# Antibody Fv variants against a ChsH2 C-terminal OB-fold domain-containing protein

Target, a bacterial ChsH2 C-terminal OB-fold domain-containing protein: MRREHFGERVTGTVYTETVVHLAPEAFAKDVPYQVVIVTLEDGTRITGRMVDDRVSIGDPVERVDVHDEVPFFQKAPSQLT

Starting Fv, with VH and VL each numbered sequentially: VH: QVQLQESGPGLVKPSETLSLTCTVSGFSPPVLIIHWVRQAPGKGLEWLGVIFTSGWAYYNTPFTSRLTISVDTSKNQFSLKLSSVTAADTAVYYCARLSSLRNSHWGQGTLVTVSS VL: EIVLTQSPDFQSVTPKEKVTITCRASQSVKSDLHWYQQKPDQSPKLLIKHASELVSGIPSRFSGSGSGTDFTLTINSLEAEDAATYYCQQSRYYPRTFGQGTKLEIK

Predicted starting complex, target first:
């Protein structure tokens, strides 16, 4: 599997997650979406969203974008993939 | 309302580069991910790779030396280039959003024939 | 790479009968397995996501079950319009992979 990515690689593990089905008006068109708290490799925890795939606690994830200061993650294609 | 549309030449000569574009409209999410899948006539579905609007991409192992996927975020256009094609690359090529959180969406597909 | 093996490859069936198609993964994909229907000259159409979640607009005669490595798509009362090729697809690992397909024909 060849991969290309741009910028610093930011990886972590899902610490908590929830799927949002009802959201404030500003995000009502985005539902359903999954919010995650990710434990980064340095031990820092950040809140973000999954792009398209649903994940579980303990799943490895990578940051793939930051939009409006919100980190967006996808499943990491590492050995846990 | 959500629409993916593949475009490109339907005929490519052996050893040349296959080049396709996927134009995406009607999506409102802040980040977009597009998969490329192909299907040889009478055969099954084969996953080629994926790209995010950030330019992050993964390529399936058989195509790592020949395949490039790219994005132009100003136009919501995703491109595929497959170099050094042979008759084995004759297929219908699809771009798709394969979401497990939301519905999946597929383009209509475009047939590319590799022939002299 | 996760190999998905469907069974059977081909089945000729009588309308109104129950049809069962299986998909076996070479290692656990938990519930990250999806089912598509594809008719000739059409794009694949998602039927079932996450092993058992019926997609909106899909007839209730379709259902899915399983987790881990063994999955089943069921059509409880086959209709003529269900003649198609069916694929399972996993989304837990990269590369994403599809089963080889199961072609259903109507007798």
């Amino acid at each position: 599997m060849r991969r290309e990515h741009f910028g610093e690689r930011v990886t972590g593990t899902v610490y908590t997650e929830t799927v949002v089905h009802l959201a404030p008006e500003a995000f009502a068109k985005d539902v359903p979406y999954q919010v995650v708290i990710v434990t980064l490799e340095d031990g820092t925890r950040i809140t973000g969203r999954m792009v398209d795939d649903r994940v579980s606690i303990g799943d490895p994830v990578e940051r793939v974008d930051v939009h409006d200061e919100v980190p967006f993650f996808q499943k990491a294609p590492s050995q846990l993939t | 309302q959500v629409q993916l549309q593949e475009s490109g030449p339907g005929l490519v000569k052996p050893s040349e580069t296959l080049s396709l574009t996927c134009t995406v409209s009607g999506f409102s999410p802040p980040v977009l991910i597009i998969h490329w899948v192909r299907q040889a006539p009478g055969k099954g579905l084969e996953w080629l790779g994926v790209i995010f609007t950030s330019g992050w991409a993964y390529y399936n192992t058989p195509f790592t030396s020949r395949l490039t996927i790219s994005v132009d975020t100003s136009k919501n256009q995703f491109s595929l280039k497959l170099s050094s094609v042979t008759a084995a690359d004759t297929a219908v090529y699809y771009c798709a959003r394969l979401s497990s959180l939301r519905n999946s969406h597929w383009g209509q597909g475009t047939l590319v024939t590799v022939s002299s | 790479e996760i190999v998905l093996t469907q069974s059977p490859d081909f089945q000729s069936v009588t309308p109104k009968e129950k049809v069962t198609i299986t998909c076996r993964a070479s290692q656990s994909v938990k519930s990250d397995l999806h089912w598509y229907q594809q008719k000739p000259d059409q794009s694949p159409k998602l039927l079932i996501k996450h092993a058992s979640e019926l997609v909106s607009g899909i007839p209730s005669r379709f259902s899915g079950s399983g987790s881990g490595t063994d999955f089943t798509l069921t059509i409880n009362s086959l209709e003529a319009e269900d003649a198609a090729t069916y694929y399972c697809q996993q989304s837990r690992y990269y590369p994403r992979t599809f089963g080889q397909g199961t072609k259903l024909e109507i007798k």

All structures here are computer models, and the effects on binding are predicted from them rather than measured.

## VH W56M and Y58R

Together, VH W56M and Y58R leave predicted binding about the same, so the starting design stays. In CDR-H2, VH Met56 keeps the tryptophan's contact with target Val64 but loses those with target His5 and Glu62. VH Arg58 trades the tyrosine's hydrogen bonds and most of its packing for a salt bridge to target Glu62, which may offset the losses.

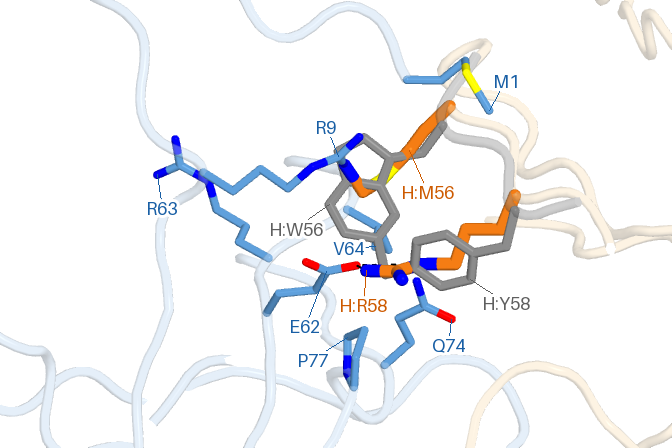
VH W56M and Y58R, with old side chains gray, new ones orange, and target residues including Glu62, Val64 and Pro77 blue. Throughout, dashed lines are the polar contacts of just the one model drawn; the text follows the consensus of the predictions, so the two can differ.

## VH Y58V and R102Y

The modelled interface holds steady with VH Y58V and R102Y, and neither is kept. VH Val58 reaches only target Met1, while VH Trp56 takes over contacts with target Glu62 and Pro77. In CDR-H3, VH Tyr102 engages target Pro32 instead of Asp30 and removes a positive charge near target Arg49. Gains and losses plausibly cancel.

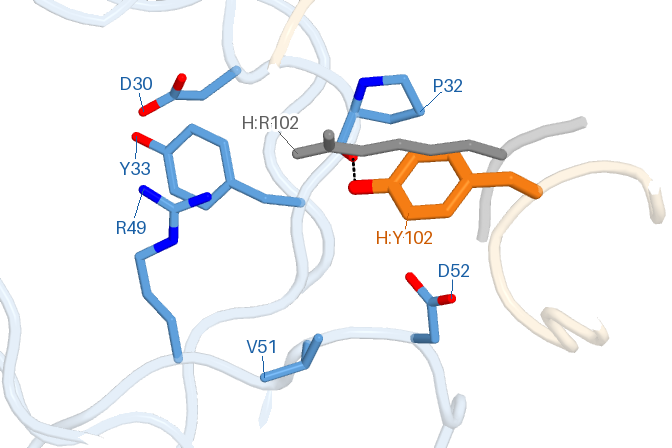
VH R102Y beside target Asp30, Pro32 and Arg49.

## VH W56Y and L101K

Combining VH W56Y with L101K is predicted to weaken binding, and the variant is dropped. VH Tyr56 preserves the tryptophan's packing and adds a hydrogen bond to target Glu62. In CDR-H3, VH Leu101 lies against target Gln34, Asp52, Asp53 and Arg54, whereas the lysine meets target Val19 and Arg54 and loses the backbone hydrogen bond to target Asp52. Its positive charge beside the target arginine is a likely cause, although the mutations are not tested separately.

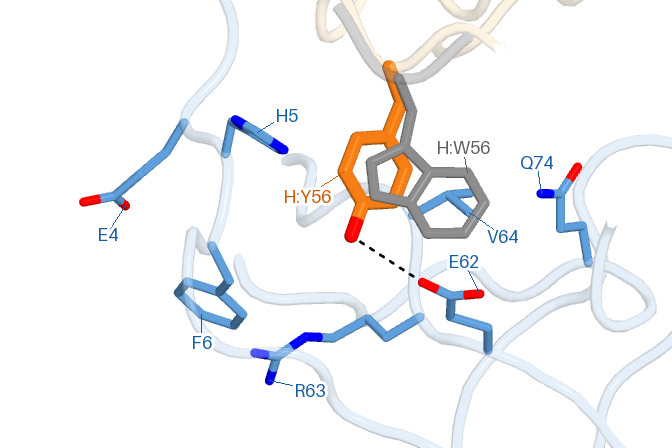
VH W56Y among target His5, Glu62 and Val64.

## VH P30N and V31L

VH P30N and V31L make little difference to predicted binding and are set aside. The original CDR-H1 pair covers target Val51, Asp65, His67 and Phe72. VH Asn30 only grazes target Asp30, and VH Leu31 finds no lasting partner. Compensation may come from VH Arg102, which gains a salt bridge to target Asp52 and a hydrogen bond to the backbone of target Val51.

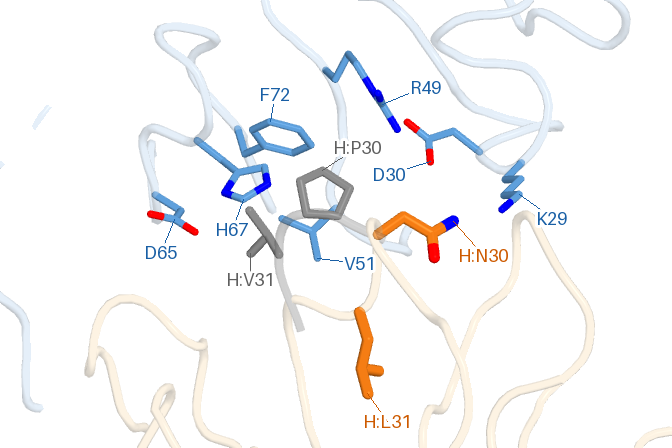
VH P30N and V31L with target Val51, Asp65, His67 and Phe72.

## VH S99G and VL Y93N

With VH S99G and VL Y93N, predicted binding is essentially unchanged, and the starting design remains in place. Glycine removes the packing and hydrogen bond between VH Ser99 and target Asp52. In CDR-L3, VL Asn93 gives up the tyrosine's contact with target Leu80. VH Val31 also loses its packing, while VH Leu32 picks up target Phe72. The contacts do not explain why these losses cost so little.

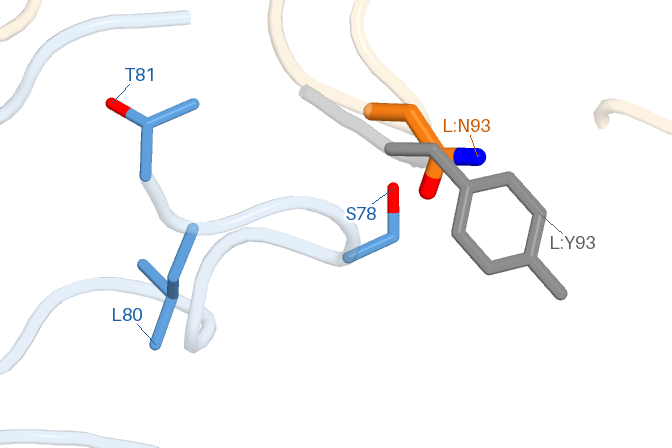
VL Y93N near target Ser78, Leu80 and Thr81.

## VH I33V and L101F

The modelled interface neither improves nor deteriorates with VH I33V and L101F, so both are left behind. VH Val33 touches target Val51 and Asp52, as the isoleucine does. VH Phe101 loses the leucine's contacts with target Asp52, including the backbone hydrogen bond, but adds target Val19 and Pro32. This suggests that an uncharged, hydrophobic side chain matters more here than that bond.

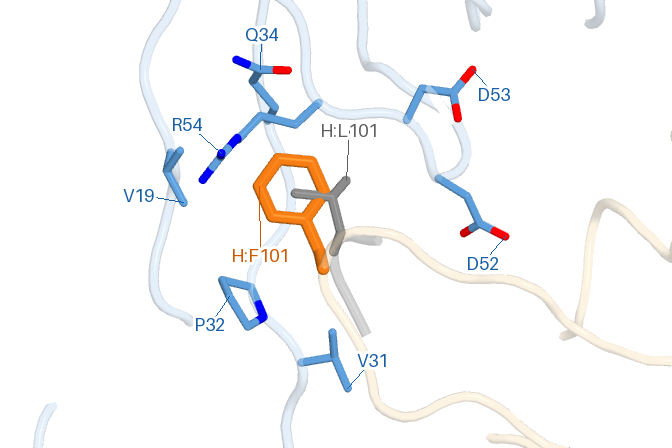
VH L101F among target Val19, Pro32, Gln34 and Arg54.

## VH A57S and Y58Q

VH A57S plus Y58Q has no clear effect on predicted binding and is not adopted. VH Ser57 retains the hydrogen bond to target Glu4, which runs between backbones and needs no particular side chain. VH Gln58 keeps only target Arg3 of the tyrosine's partners, and VH Tyr59 loses target Glu4. These contacts appear dispensable.

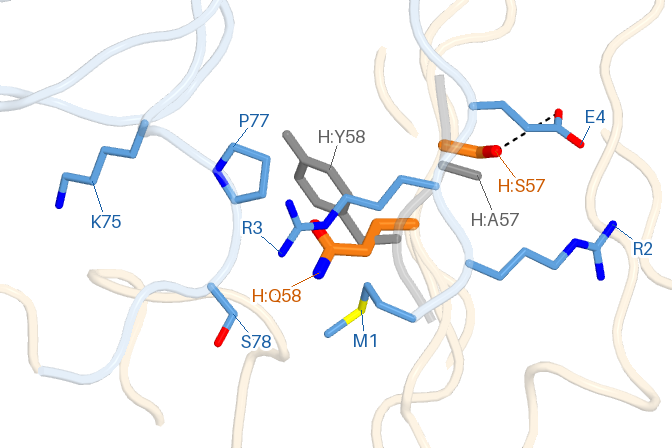
VH A57S and Y58Q beside target Arg3, Glu4 and Pro77.

## VH Y59H

Predicted binding stays level with VH Y59H, and the tyrosine is retained. VH Tyr59 lies against target Arg2 and Glu4 and hydrogen-bonds to both, while the histidine makes no persistent contact. Hydrogen bonds from VH Ala57, Thr61 and Thr64 disappear too, suggesting that the target's N-terminal loop contributes little despite being well covered.

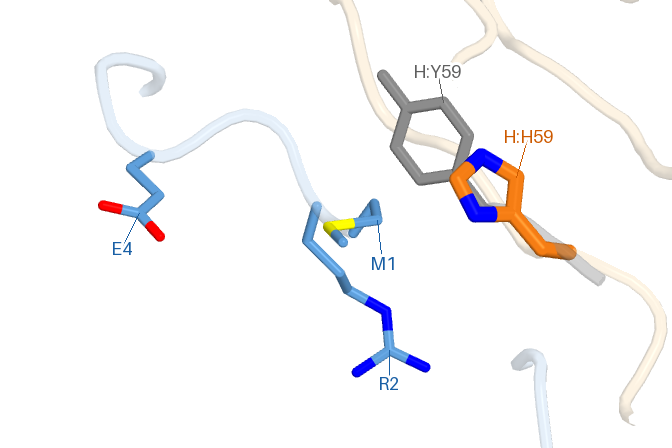
VH Y59H with target Met1, Arg2 and Glu4.

## VH I33A

VH I33A is predicted to strengthen binding, and this variant becomes the best design so far. The CDR-H1 isoleucine presses against target Val51 and Asp52, which alanine scarcely reaches. Nearby contacts shift: VH Pro29 meets target Asp30, VH Leu32 meets target Phe72, and VH Thr53 hydrogen-bonds to target Asp65, while VH Pro30 and Val31 lose some packing. Removing a bulky, branched side chain may let the loop settle more comfortably on the target.

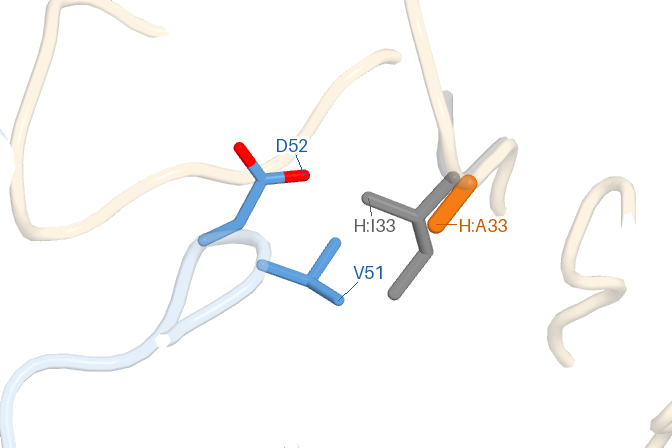
VH I33A facing target Val51 and Asp52.

## VL Q27Y and E53V

Added to the design carrying VH I33A, VL Q27Y and E53V leave predicted binding much as it is and are not kept. In CDR-L1, VL Tyr27 rests on target Leu80, where the glutamine only brushes target Thr81. In CDR-L2, VL Val53 gives up a salt bridge to target Arg54. The new packing may balance the lost charge pair.

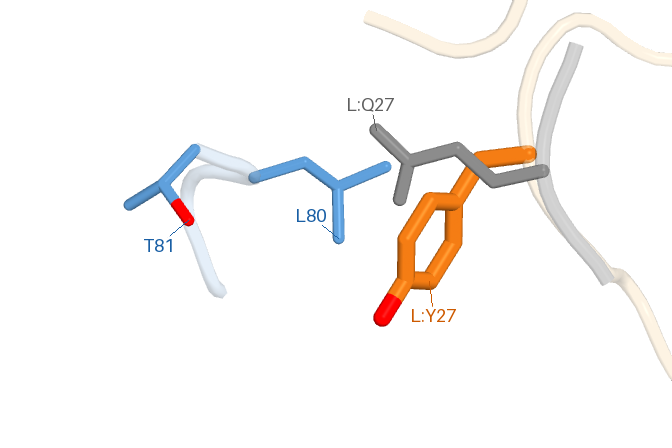
VL Q27Y near target Leu80 and Thr81.

## VH A57Y

No appreciable change in predicted binding follows VH A57Y, so the alanine stays. The tyrosine spreads over target Arg2, Arg3 and Glu4, but the backbone hydrogen bond to the last of these is lost. Neighbouring VH Tyr58 also loses its hydrogen bonds to target Glu62 and Gln74. The extra ring seems merely to redistribute contacts.

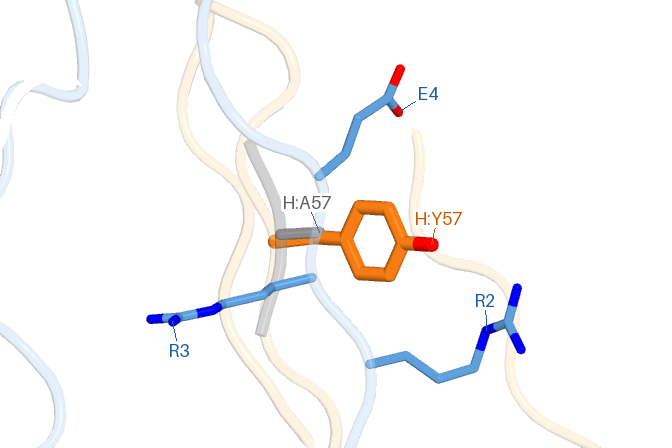
VH A57Y alongside target Arg2, Arg3 and Glu4.

## VH L32Y and VL D32E

The modelled interface improves with VH L32Y and VL D32E, and both join VH I33A in the best design so far. VH Tyr32 loses the leucine's contact with target Phe72 and only skims target Val51 and Asp52. Meanwhile, VH Pro29 takes up target Phe72, and VH Ser28 gains packing with target Lys29 and a hydrogen bond to target Asp30. The bond from VH Thr53 to target Asp65 is lost.

VL Glu32 preserves the aspartate's salt bridge to target Lys75, though it approaches the like charge of target Asp59. The benefit may come from the rearranged CDR-H1 contacts, but neither mutation can be credited alone.

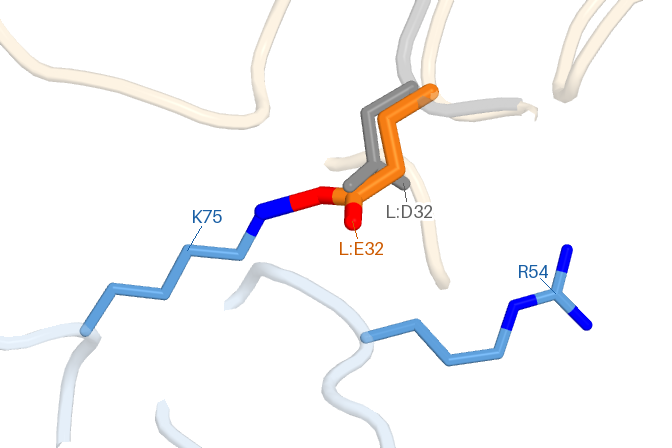
VL D32E with target Arg54 and Lys75.

## VH R97W and VL K30T

With VH R97W and VL K30T, the modelled interface deteriorates sharply, and the pair is discarded. VH Arg97 in CDR-H3 sits against target Asp52 and forms a salt bridge with it. Tryptophan offers a hydrogen bond but no countercharge, and CDR-H1 also loses contacts with target Lys29 and Asp30.

In the best design so far, VL Lys30 makes only marginal contact with target Asp59, so threonine, which has no stable partner, appears to remove little. The missing arginine is therefore the likelier cause, though this variant does not isolate it.

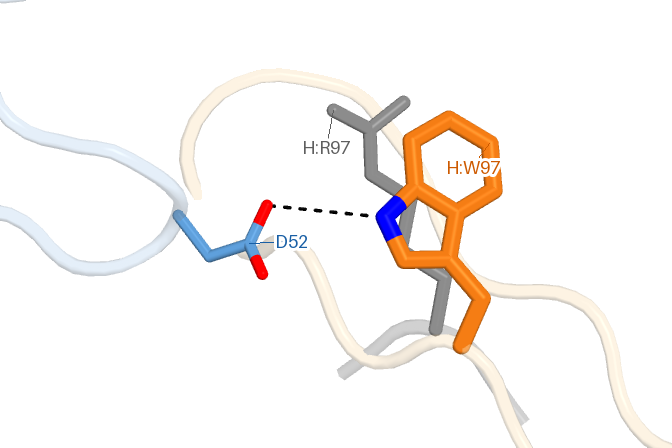
VH R97W next to target Asp52.

## VH A33G and Y58H

VH A33G and Y58H are predicted to bind about as well as the best design so far, which remains unchanged. VH Ala33 by now hydrogen-bonds to target Asp52 through its backbone, and glycine does the same. VH His58 keeps most of the tyrosine's packing but loses its hydrogen bonds to target Glu62 and Gln74. VH Trp56 may compensate by bonding to target Glu62 and reaching target Pro77.

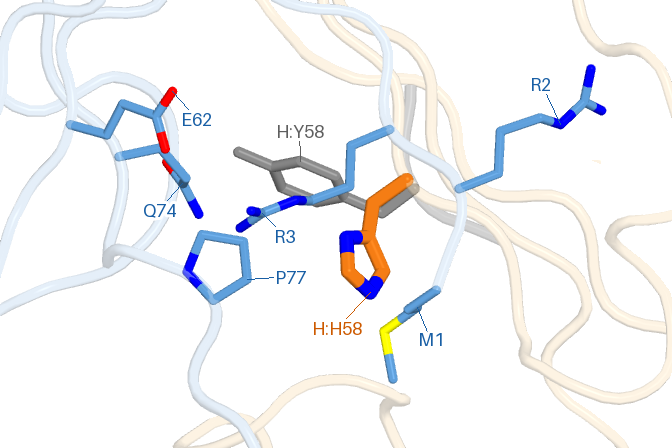
VH Y58H among target Met1, Arg3, Glu62, Gln74 and Pro77.

## VH S99N

The predicted effect of VH S99N is neutral, and the serine stays. Both residues lie against target Asp52, with asparagine hydrogen-bonding to its side chain and serine to its backbone. Neighbouring VH Ser100 gains packing but loses a hydrogen bond to the backbone of target Arg54, in what looks like an even exchange.

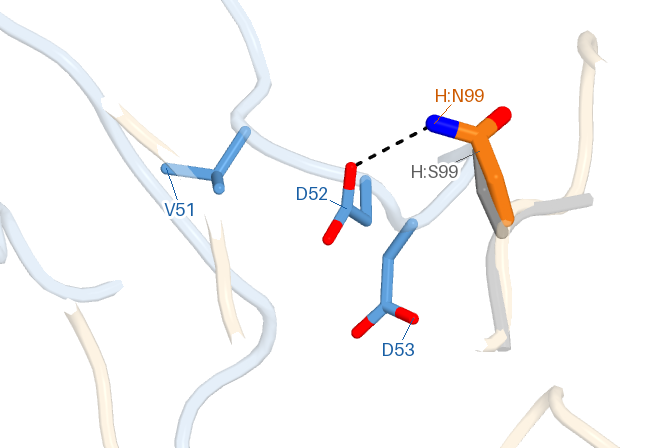
VH S99N beside target Val51, Asp52 and Asp53.

## VH V31I and F52A

The pairing of VH V31I and F52A is predicted to strengthen binding, and both mutations are carried forward. VH Ile31 retains the valine's contacts with target Asp65, His67 and Phe72 and extends to target Val51. In CDR-H2, VH Ala52 gives up the phenylalanine's packing against target Val51, Val64 and Gln74.

Around it, VH Ser54 gains target Phe6, while VH Trp56 leaves target His5, meets target Gln74 and hydrogen-bonds to target Glu62. Removing the ring may let CDR-H2 resettle as the isoleucine fills space nearby, but their separate contributions are unknown.

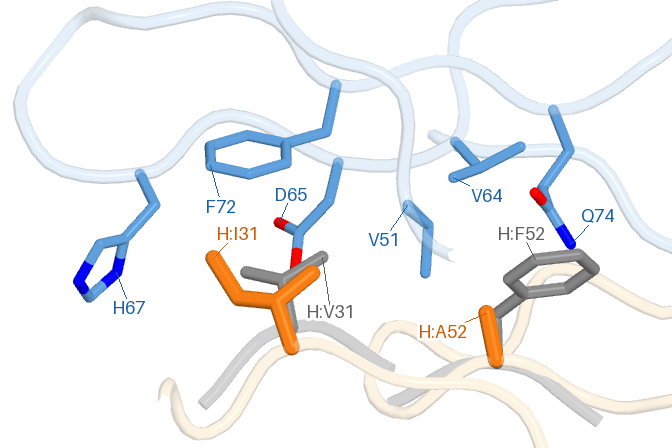
VH V31I and F52A with target Val51, Val64, Phe72 and Gln74.

## The final design and what the target favors

The overall best design carries VH V31I, L32Y, I33A and F52A with VL D32E, and its modelled interface is confidently predicted and far better than the starting one.

Final sequence: VH: QVQLQESGPGLVKPSETLSLTCTVSGFSPPIYAIHWVRQAPGKGLEWLGVIATSGWAYYNTPFTSRLTISVDTSKNQFSLKLSSVTAADTAVYYCARLSSLRNSHWGQGTLVTVSS VL: EIVLTQSPDFQSVTPKEKVTITCRASQSVKSELHWYQQKPDQSPKLLIKHASELVSGIPSRFSGSGSGTDFTLTINSLEAEDAATYYCQQSRYYPRTFGQGTKLEIK

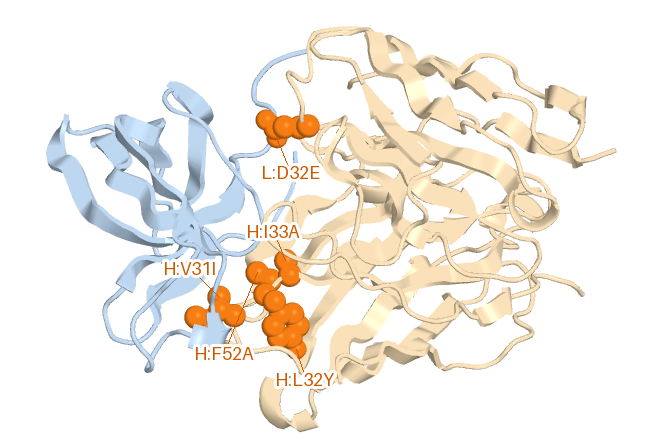
The whole final complex, with the target pale blue, the binder pale orange and side chains that differ from the start as orange spheres.

The predictions favor a binder that complements the target's charged loop from Asp52 to Arg54. VH Arg97 pairs with target Asp52, VL Arg96 pairs with target Asp53, and a hydrophobic leucine or phenylalanine at VH 101 lies across target Gln34 and Arg54. An acidic residue at VL 32 meets target Lys75, and VL Arg92 meets target Asp59, though neither VL arginine is tested by mutation.

Near target Val51 and Phe72, the models prefer isoleucine at VH 31 combined with alanine at VH 52, and a small residue, alanine or glycine, at VH 33. Tyrosine at VH 32 is supported only alongside glutamate at VL 32. VH 57 to 59, facing the target's N-terminus, accept varied side chains with little predicted gain or loss.

The changes to avoid, each inferred from paired mutations, are removing the positive charge at VH 97 and adding one at VH 101. Extra contact area alone is a poor guide here, since the predictions favor matched charges and enough room for the VH loops to settle.